The target was the molybdopterin synthase sulfur carrier subunit from Tissierellia, with this sequence: MKVEVRYFATLRSKGIKKETIELPNEMQVSELLEKLNIKDEDVAILLVNGIITTSDTIIQDKDTISLFPPVGGG

The starting binder was an antibody Fv, with these heavy (H:) and light (L:) chains, each numbered sequentially: VH: EVKLVESEGGLVQPGSSMKFSCTASGFTFSDSNMAWVRQVPGKGLEWVANILTVLNLIDYLDSLKSRFIISRDNAKNILYLQMSSLKSEDTATYYCARLHGYDSLDYWGQGTTLTVSS VL: DIVMTQSQKFMSTSVGDRVSVTCKASQNRSKYLAWYQQKPGQSPKALIYSISNRFSGVPDRFTGSGSGTDFTLTINNVQSEDLAYFCQQSSYARLTFGGGTKLEIK

Computed backbone of the complex, before any changes:
């Protein structure tokens, strides 16, 4: 299955704003973050298809996943 | 000086609706993330809802999302909480609060008490 | 969802003492931990964010520490007023509070 991951602010590693990722099967967002080497604590807001959610959400084929880091709280 | 002032509370019957407002001053309200938190008598604090400036995102405590609506009027510097189908377990002091980032609450209103009783 | 546990609801202490208030989270979201103080009849006041950072105007006798799922608010030179202390953590912008710890000053 294929998903699009969108990165915001300090999560834009090496200047990447978005990428398409091929996954072997459905998984939780937490498992995707592990594969991307993104610490759970570095994500303050998670969207799946524009809807705010938590990292236990199951990813479906063609989902768009948006990741926002902490702000102001530093 | 940051100031948050909630509207007057009240005594209502179960099944009723109630709307609280919170008037903000001393900061740029339209740039700020805001929340409602409630404190049940004799118990701790319970987060109710956030309204975030990023993409105008709104989230609720799951048990409340079918009955509570958070909104804001940036022209008037007012945060709202519309509560419907009220139950006795909604009896609490309700606080308007400003989020620090997305994660903590740096300023709190004085609170307003809702009593839901027959 | 995160469950925040403050196992001691009441603690007896004396003015001038050092007291540690503990908080345990059900999940490791450590950088999102905050502490609040509440006086009787008043709204909470912010003390600490991100485990150990004091909000502006908070005296340095308040110190936050911890990692993983175990967190401590250390209060040096305890003052004469009884106060309640609450921990809080966020997970994906959802906030969860501990049940609170009340200090009783003797």
């Amino acid at each position: 299955m294929k998903v699009e991951v969108r990165y915001f602010a300090t999560l834009r590693s090496k200047g990447i704003k978005k990428e398409t990722i091929e996954l072997p099967n459905e998984m939780q967002v937490s498992e995707l973050l592990e594969k991307l080497n993104i610490k759970d604590e570095d994500v303050a807001i998670l969207l799946v298809n524009g809807i705010i959610t938590t990292s236990d959400t199951i990813i479906q084929d063609k989902d768009t996943i948006s990741l926002f880091p902490p702000v102001g709280g530093g | 000086e940051v100031k948050l002032v909630e509207s007057e509370g009240g005594l209502v019957q179960p099944g009723s609706s109630m709307k609280f407002s919170c008037t903000a001053s001393g900061f740029t309200f339209s740039d700020s993330n805001m929340a409602w938190v409630r404190q049940v008598p004799g118990k701790g604090l319970e987060w109710v809802a956030n309204i975030l400036t990023v993409l105008n995102l709104i989230d609720y405590l799951d048990s409340l999302k079918s009955r509570f609506i958070i909104s804001r009027d940036n022209a008037k510097n007012i945060l709202y909480l519309q509560m419907s189908s009220l139950k006795s377990e909604d009896t609490a002091t309700y606080y308007c609060a400003r989020l620090h980032g997305y994660d903590s609450l740096d300023y709190w209103g004085q609170g307003t008490t809702l009593t839901v009783s027959s | 969802d995160i469950v925040m546990t403050q196992s001691q609801k009441f603690m007896s202490t004396s003015v001038g003492d050092r007291v540690s208030v503990t908080c345990k989270a059900s999940q490791n979201r450590s950088k999102y931990l905050a502490w609040y103080q509440q006086k009787p009849g008043q709204s909470p006041k912010a003390l600490i964010y991100s485990i150990s950072n004091r909000f502006s105007g908070v005296p340095d006798r308040f110190t936050g520490s911890g990692s993983g799922t175990d967190f401590t608010l250390t209060i040096n030179n305890v003052q004469s007023e009884d106060l309640a202390y609450f921990c809080q953590q966020s997970s994906y912008a959802r906030l969860t509070f501990g049940g609170g710890t009340k200090l009783e000053i003797k």

All the structures and effects on binding described here came from computational prediction, and none was measured in a laboratory.

The first mutant carried L:N28S, and it outperformed the starting design in silico. Position 28 lay in CDR-L1, where neither the asparagine nor the smaller serine kept up a contact with the target, so the contacts did not explain the gain. The serine was kept, and this mutant became the parent, meaning the best design so far and the one on which further substitutions were made.

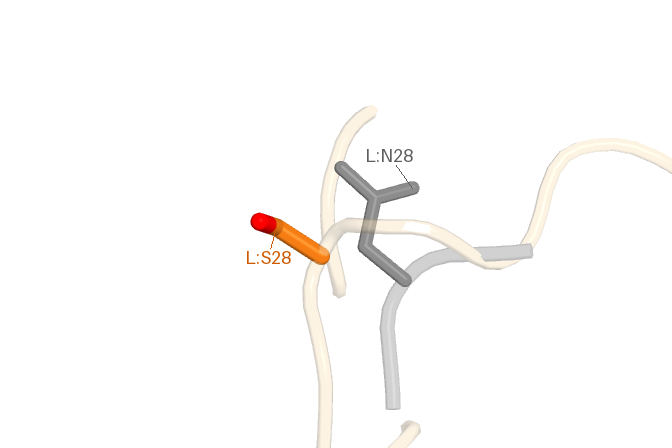
The site of L:N28S, with the old side chain in gray and the new one in orange; target residues, blue in these close-ups, were too distant to be drawn here. Dashes in these pictures mark polar contacts in a single prediction; the text goes by what most predictions agree on, which may be fewer bonds.

In CDR-H2, H:L52K was computed to be strongly unfavorable. H:Leu52 had only grazed Ile45 and Ile52 of the target, yet with lysine there the antibody could no longer be placed on the target with confidence. A plausible reading was that a charged side chain suited these hydrophobic neighbors poorly, since it would give up water without finding an opposite charge. The parent kept its leucine.

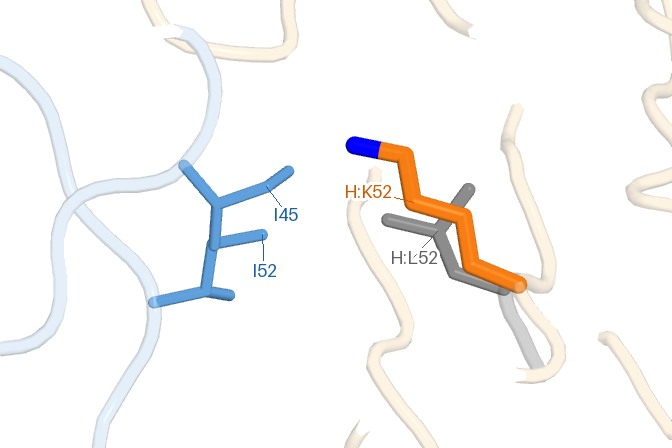
H:L52K, overlaid on the parent's pose, beside target Ile45 and Ile52.

The CDR-H3 substitution H:D103H came out about level with the parent. The aspartate had made no lasting contact, whereas the histidine rested against target Pro70, and elsewhere H:Leu55 settled onto target Phe68. Added contacts therefore did not automatically mean better predicted binding, and the parent stayed as it was.

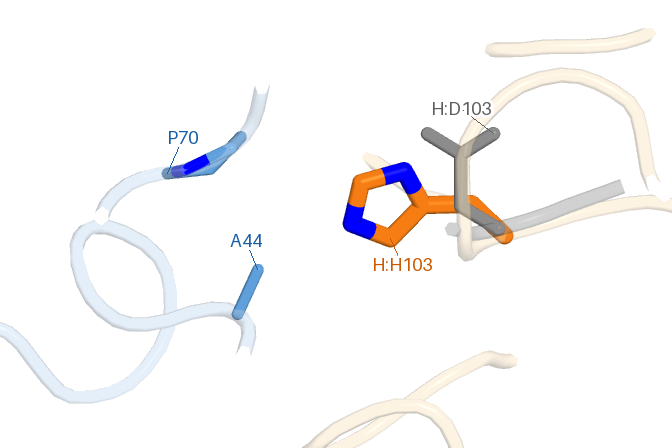
H:D103H with target Ala44 and Pro70.

With H:D59E, in CDR-H2, the mutant underperformed by a wide margin in silico. H:Asp59 had packed against target Ile52, and the glutamate merely brushed it. The effects reached the light chain too. Although L:Tyr32 picked up a contact with target Ala44, L:Ala93 lost its backbone-to-backbone hydrogen bond with that residue, and L:Arg94 came away from target Thr54. Because the charge was unchanged, the likely culprit was the extra methylene group, which may have nudged the antibody out of register. The aspartate stayed.

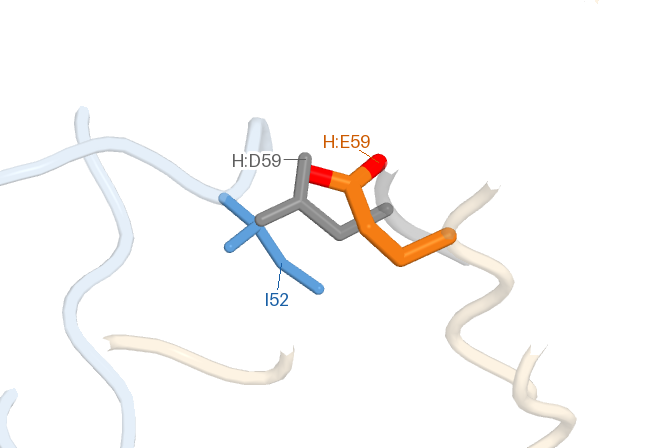
H:D59E next to target Ile52.

Next came L:Y92R in CDR-L3, computed to be highly unfavorable. In the parent, L:Tyr92 hydrogen-bonded to target Asp40 and lay against Asp40, Val43, Leu46, Thr54 and Ser55. With arginine, no reliable arrangement of the complex emerged. An arginine could in principle have paired with the acid, but its flexible, charged chain was probably a poor replacement for a flat ring in this partly hydrophobic site. The tyrosine was retained.

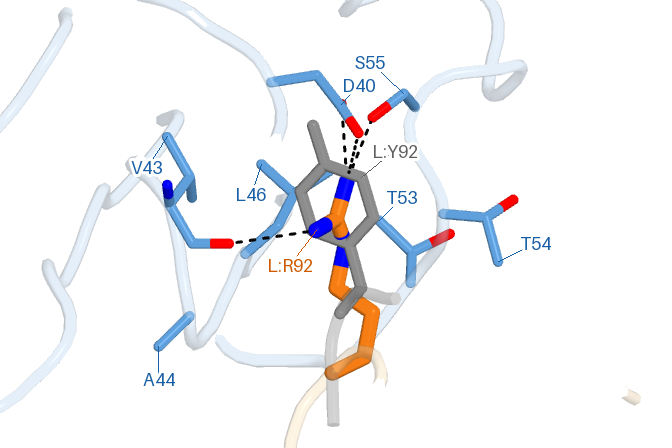
L:Y92R among target Asp40, Val43, Ala44, Leu46, Thr53, Thr54 and Ser55.

The combination H:V54L + H:D103H + L:Y32F outperformed the parent in silico. In CDR-H2, H:Val54 had touched target Phe68, and the longer leucine held that contact while also reaching target Ile45. H:His103 skimmed target Ala44, Pro70 and Val71, where the aspartate had had no steady partner. In CDR-L1, L:Phe32 sat against target Pro70 just as the tyrosine had, so that contact did not need the hydroxyl.

Fuller coverage of the hydrophobic patch by leucine was an attractive explanation, especially as H:D103H alone had been neutral. But neither of the other substitutions was tested alone, and the credit belonged to the set. All three were carried into the new parent.

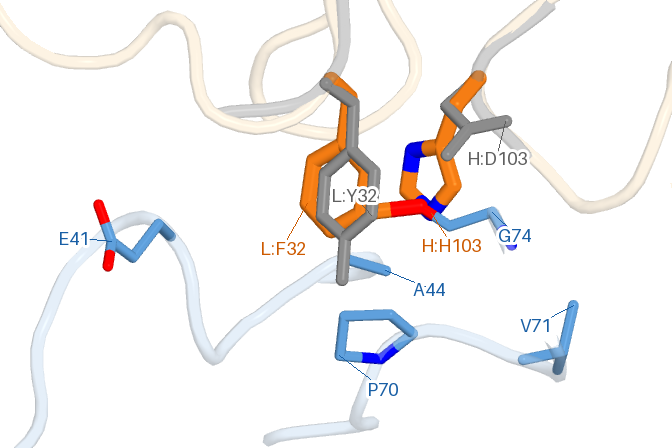
L:Y32F + H:D103H with target Glu41, Ala44, Pro70, Val71 and Gly74.

H:D59E was then made in this parent, and it was again computed to be strongly unfavorable. As before, packing against target Ile52 faded to a light touch, and the backbone hydrogen bond between L:Ala93 and target Ala44 disappeared. A new hydrogen bond from L:Tyr92 to the backbone of target Asp40 did not make up for this. Seeing the same losses in two backgrounds strengthened the inference that side-chain length mattered here, and the glutamate was dropped.

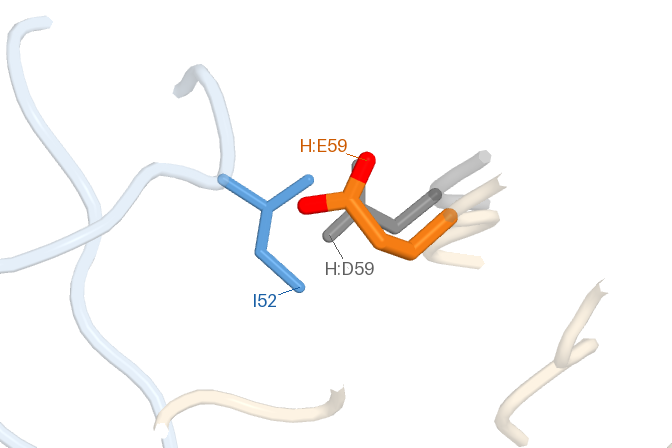
H:D59E in the updated parent, with target Ile52.

The mutant H:T53V performed much like the parent in silico. This CDR-H2 substitution exchanged a hydroxyl for a methyl group while preserving the branched shape. Neither residue engaged the target steadily, so the extra hydrophobicity presumably had nothing to act on. It was not carried forward.

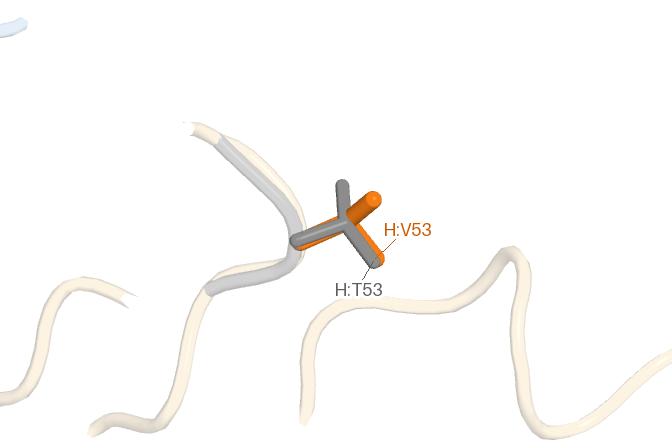
The site of H:T53V, with no target residue near enough to be drawn.

One position along, H:L54D underperformed severely in silico. The leucine had spanned target Ile45 and Phe68, whereas the aspartate held no contact with the target at all. H:Leu52 now packed against target Ile45, and H:His100 against target Gly73, without rescuing the mutant. Valine and leucine had both engaged this patch and a short, charged side chain did not, which suggested that position 54 needed to be nonpolar. The leucine remained.

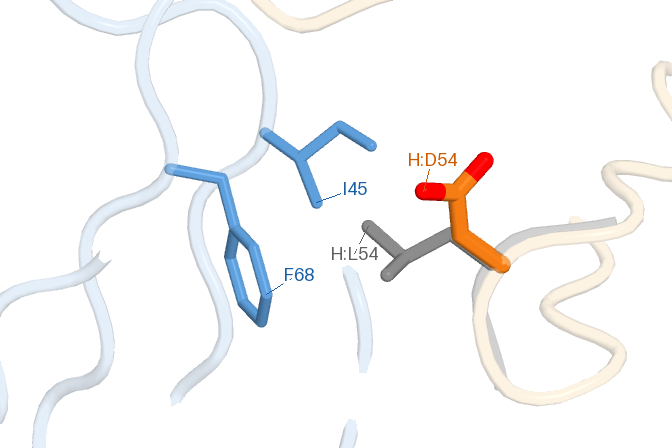
H:L54D facing target Ile45 and Phe68.

For H:L55F + L:Y49F + L:R94P, the computed effect was very unfavorable. In the parent, H:Leu55 in CDR-H2 lightly touched target Leu47 and Phe68, the framework residue L:Tyr49 lay against target Gly73, and L:Arg94 in CDR-L3 leaned on target Thr54. The mutant gave no trustworthy pose from which to read new contacts. Proline might have distorted CDR-L3, the bulkier ring at H:55 might have crowded its site, or the hydroxyl of L:Tyr49 might have mattered. These possibilities could not be separated, and the whole set was discarded.

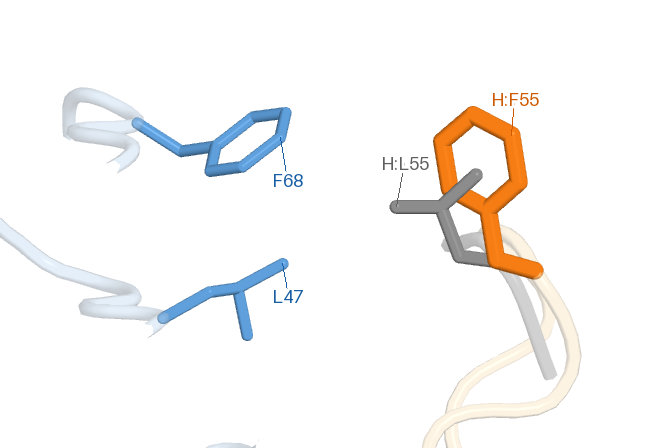
H:L55F, overlaid on the parent's pose, near target Leu47 and Phe68.

H:I58L, in CDR-H2, was computed to be essentially neutral. Isoleucine and leucine alike made only glancing contact with target Ile52. Moving a branch point on a residue so loosely involved apparently changed little, and the parent kept its isoleucine.

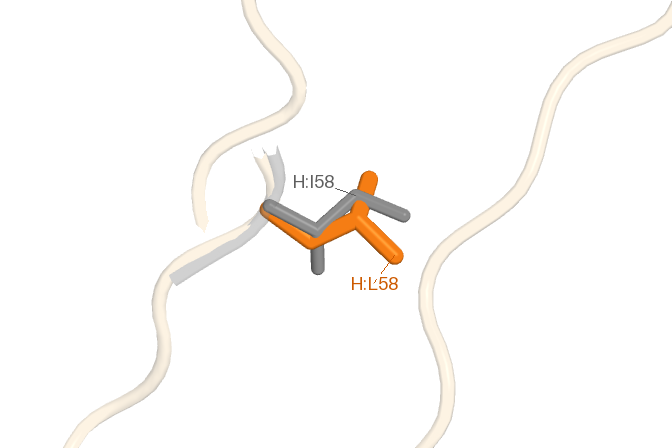
The site of H:I58L, with no target residue within drawing range.

The mutant H:L52Y + L:Y92H + L:R94Y greatly underperformed the parent in silico. It replaced the leucine near target Ile45 and Ile52, the tyrosine hydrogen-bonded to target Asp40, and the arginine resting on target Thr54, and the prediction could not settle on a convincing complex. Histidine at L:92 was still aromatic but smaller and more polar, so it may have failed to fill the tyrosine's site. Either new tyrosine could also have been responsible. None of the three was adopted.

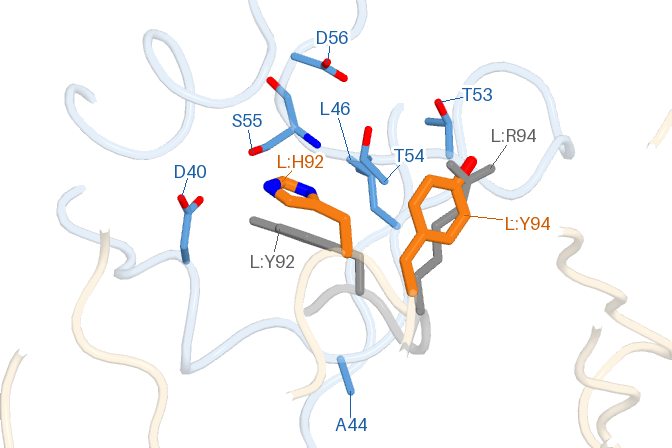
L:Y92H + L:R94Y, overlaid on the parent's pose, with target Asp40, Ala44, Leu46 and Thr53 through Asp56.

Another combination, L:R29E + L:Y49E + L:Y92W, was computed to be deeply unfavorable. In the parent, L:Arg29 in CDR-L1 formed a salt bridge with target Asp40, L:Tyr49 covered target Gly73, and L:Tyr92 occupied its site beside target Val43 and Leu46. The mutant's placement was too uncertain to assign contacts. Reversing the charge at L:29 probably set up repulsion with the target's acidic run of Asp40, Glu41 and Asp42. Glutamate at L:49 also removed a ring, and tryptophan may have been too large for L:92. No single substitution could be blamed, and the parent was unchanged.

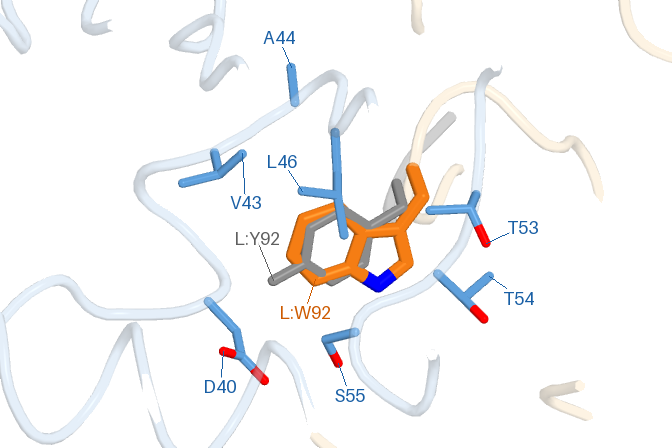
L:Y92W among target Asp40, Val43, Ala44, Leu46, Thr53, Thr54 and Ser55.

With L:S91R, in CDR-L3, the mutant outperformed the parent in silico. The serine had had no stable partner on the target. The arginine formed salt bridges with target Asp40 and Asp56 and a hydrogen bond to target Ser55. Elsewhere, L:Arg29 gained packing and a salt bridge with target Glu41, and H:Leu52 closed onto target Ile45.

The likely reason for the gain was that a long, positive side chain reached acids that serine could not. Arginine had fared very differently next door at L:92, where it displaced a well-packed ring; here it put an idle position to use. This mutant became the parent.

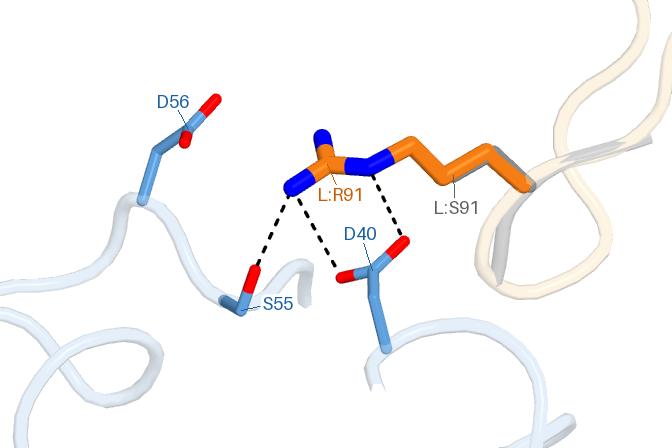
L:S91R with target Asp40, Ser55 and Asp56.

In CDR-H3, H:G101Y underperformed heavily in silico. The glycine had just skirted target Val71 and Gly72. The tyrosine lay along the target's terminal Gly72, Gly73 and Gly74 and hydrogen-bonded to the backbone of Gly74, while H:His103 and L:Phe32 gained contact with target Ala44. However, the neighboring H:Tyr102 lost its packing on target Ala44 and Ile45, and L:Arg29 no longer packed against target Glu41. The mutant seemed to have traded a hydrophobic anchor for contacts with a probably flexible tail, and the loop may also have needed glycine's backbone freedom. The glycine was kept.

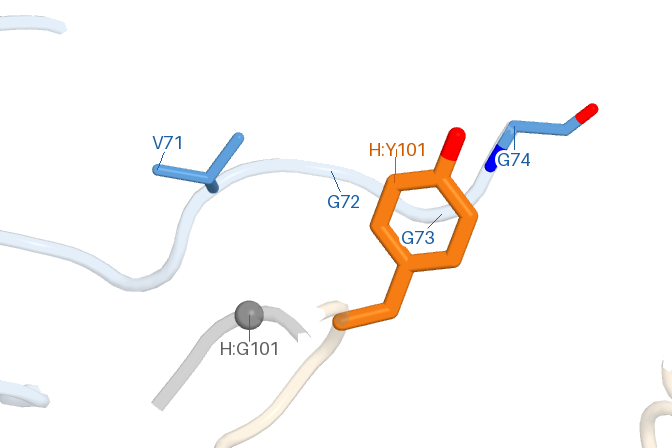
H:G101Y alongside target Val71, Gly72, Gly73 and Gly74.

The best design overall thus carried H:V54L + H:D103H + L:N28S + L:Y32F + L:S91R. It far outperformed the starting antibody in silico, and its interface was predicted with confidence. Its sequence was: VH: EVKLVESEGGLVQPGSSMKFSCTASGFTFSDSNMAWVRQVPGKGLEWVANILTLLNLIDYLDSLKSRFIISRDNAKNILYLQMSSLKSEDTATYYCARLHGYHSLDYWGQGTTLTVSS VL: DIVMTQSQKFMSTSVGDRVSVTCKASQSRSKFLAWYQQKPGQSPKALIYSISNRFSGVPDRFTGSGSGTDFTLTINNVQSEDLAYFCQQSRYARLTFGGGTKLEIK

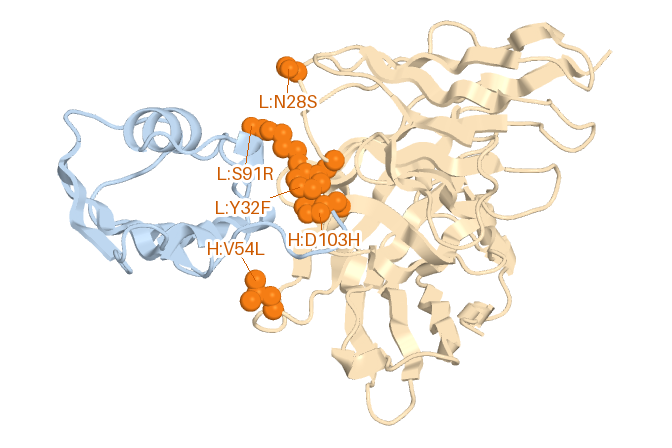
The whole final complex, with the target in pale blue, the binder in pale orange and the side chains that differed from the start as orange spheres.

Taken together, the predictions favored a binder that met the target's hydrophobic strands with nonpolar heavy-chain residues. H:Leu54 covered target Ile45 and Phe68, H:Leu52 joined it on Ile45, H:Leu57 lay on target Leu47, and H:Tyr102 spanned target Ala44, Ile45 and Val71. Beside target Ile52, the short H:Asp59 was preferred to glutamate.

For the target's acidic residues, they favored positive charge on the light chain: L:Arg29 with Asp40 and Glu41, L:Lys31 with Asp42, and L:Arg91 with Asp40 and Asp56. Among these charges, L:Tyr92 supplied both ring packing and hydrogen bonding. Every mutant that replaced it fared far worse, although only arginine was tested alone. The target's tail, from Pro70 to Gly74, was met by the rings of H:His100, H:His103, L:Phe32 and L:Tyr49.

The predictions argued against lysine at H:52, aspartate at H:54, a longer acid at H:59 and a bulky ring at H:101, and less certainly against negative charge facing the acidic patch. They favored new contacts that matched the local chemistry while leaving the existing anchors in place.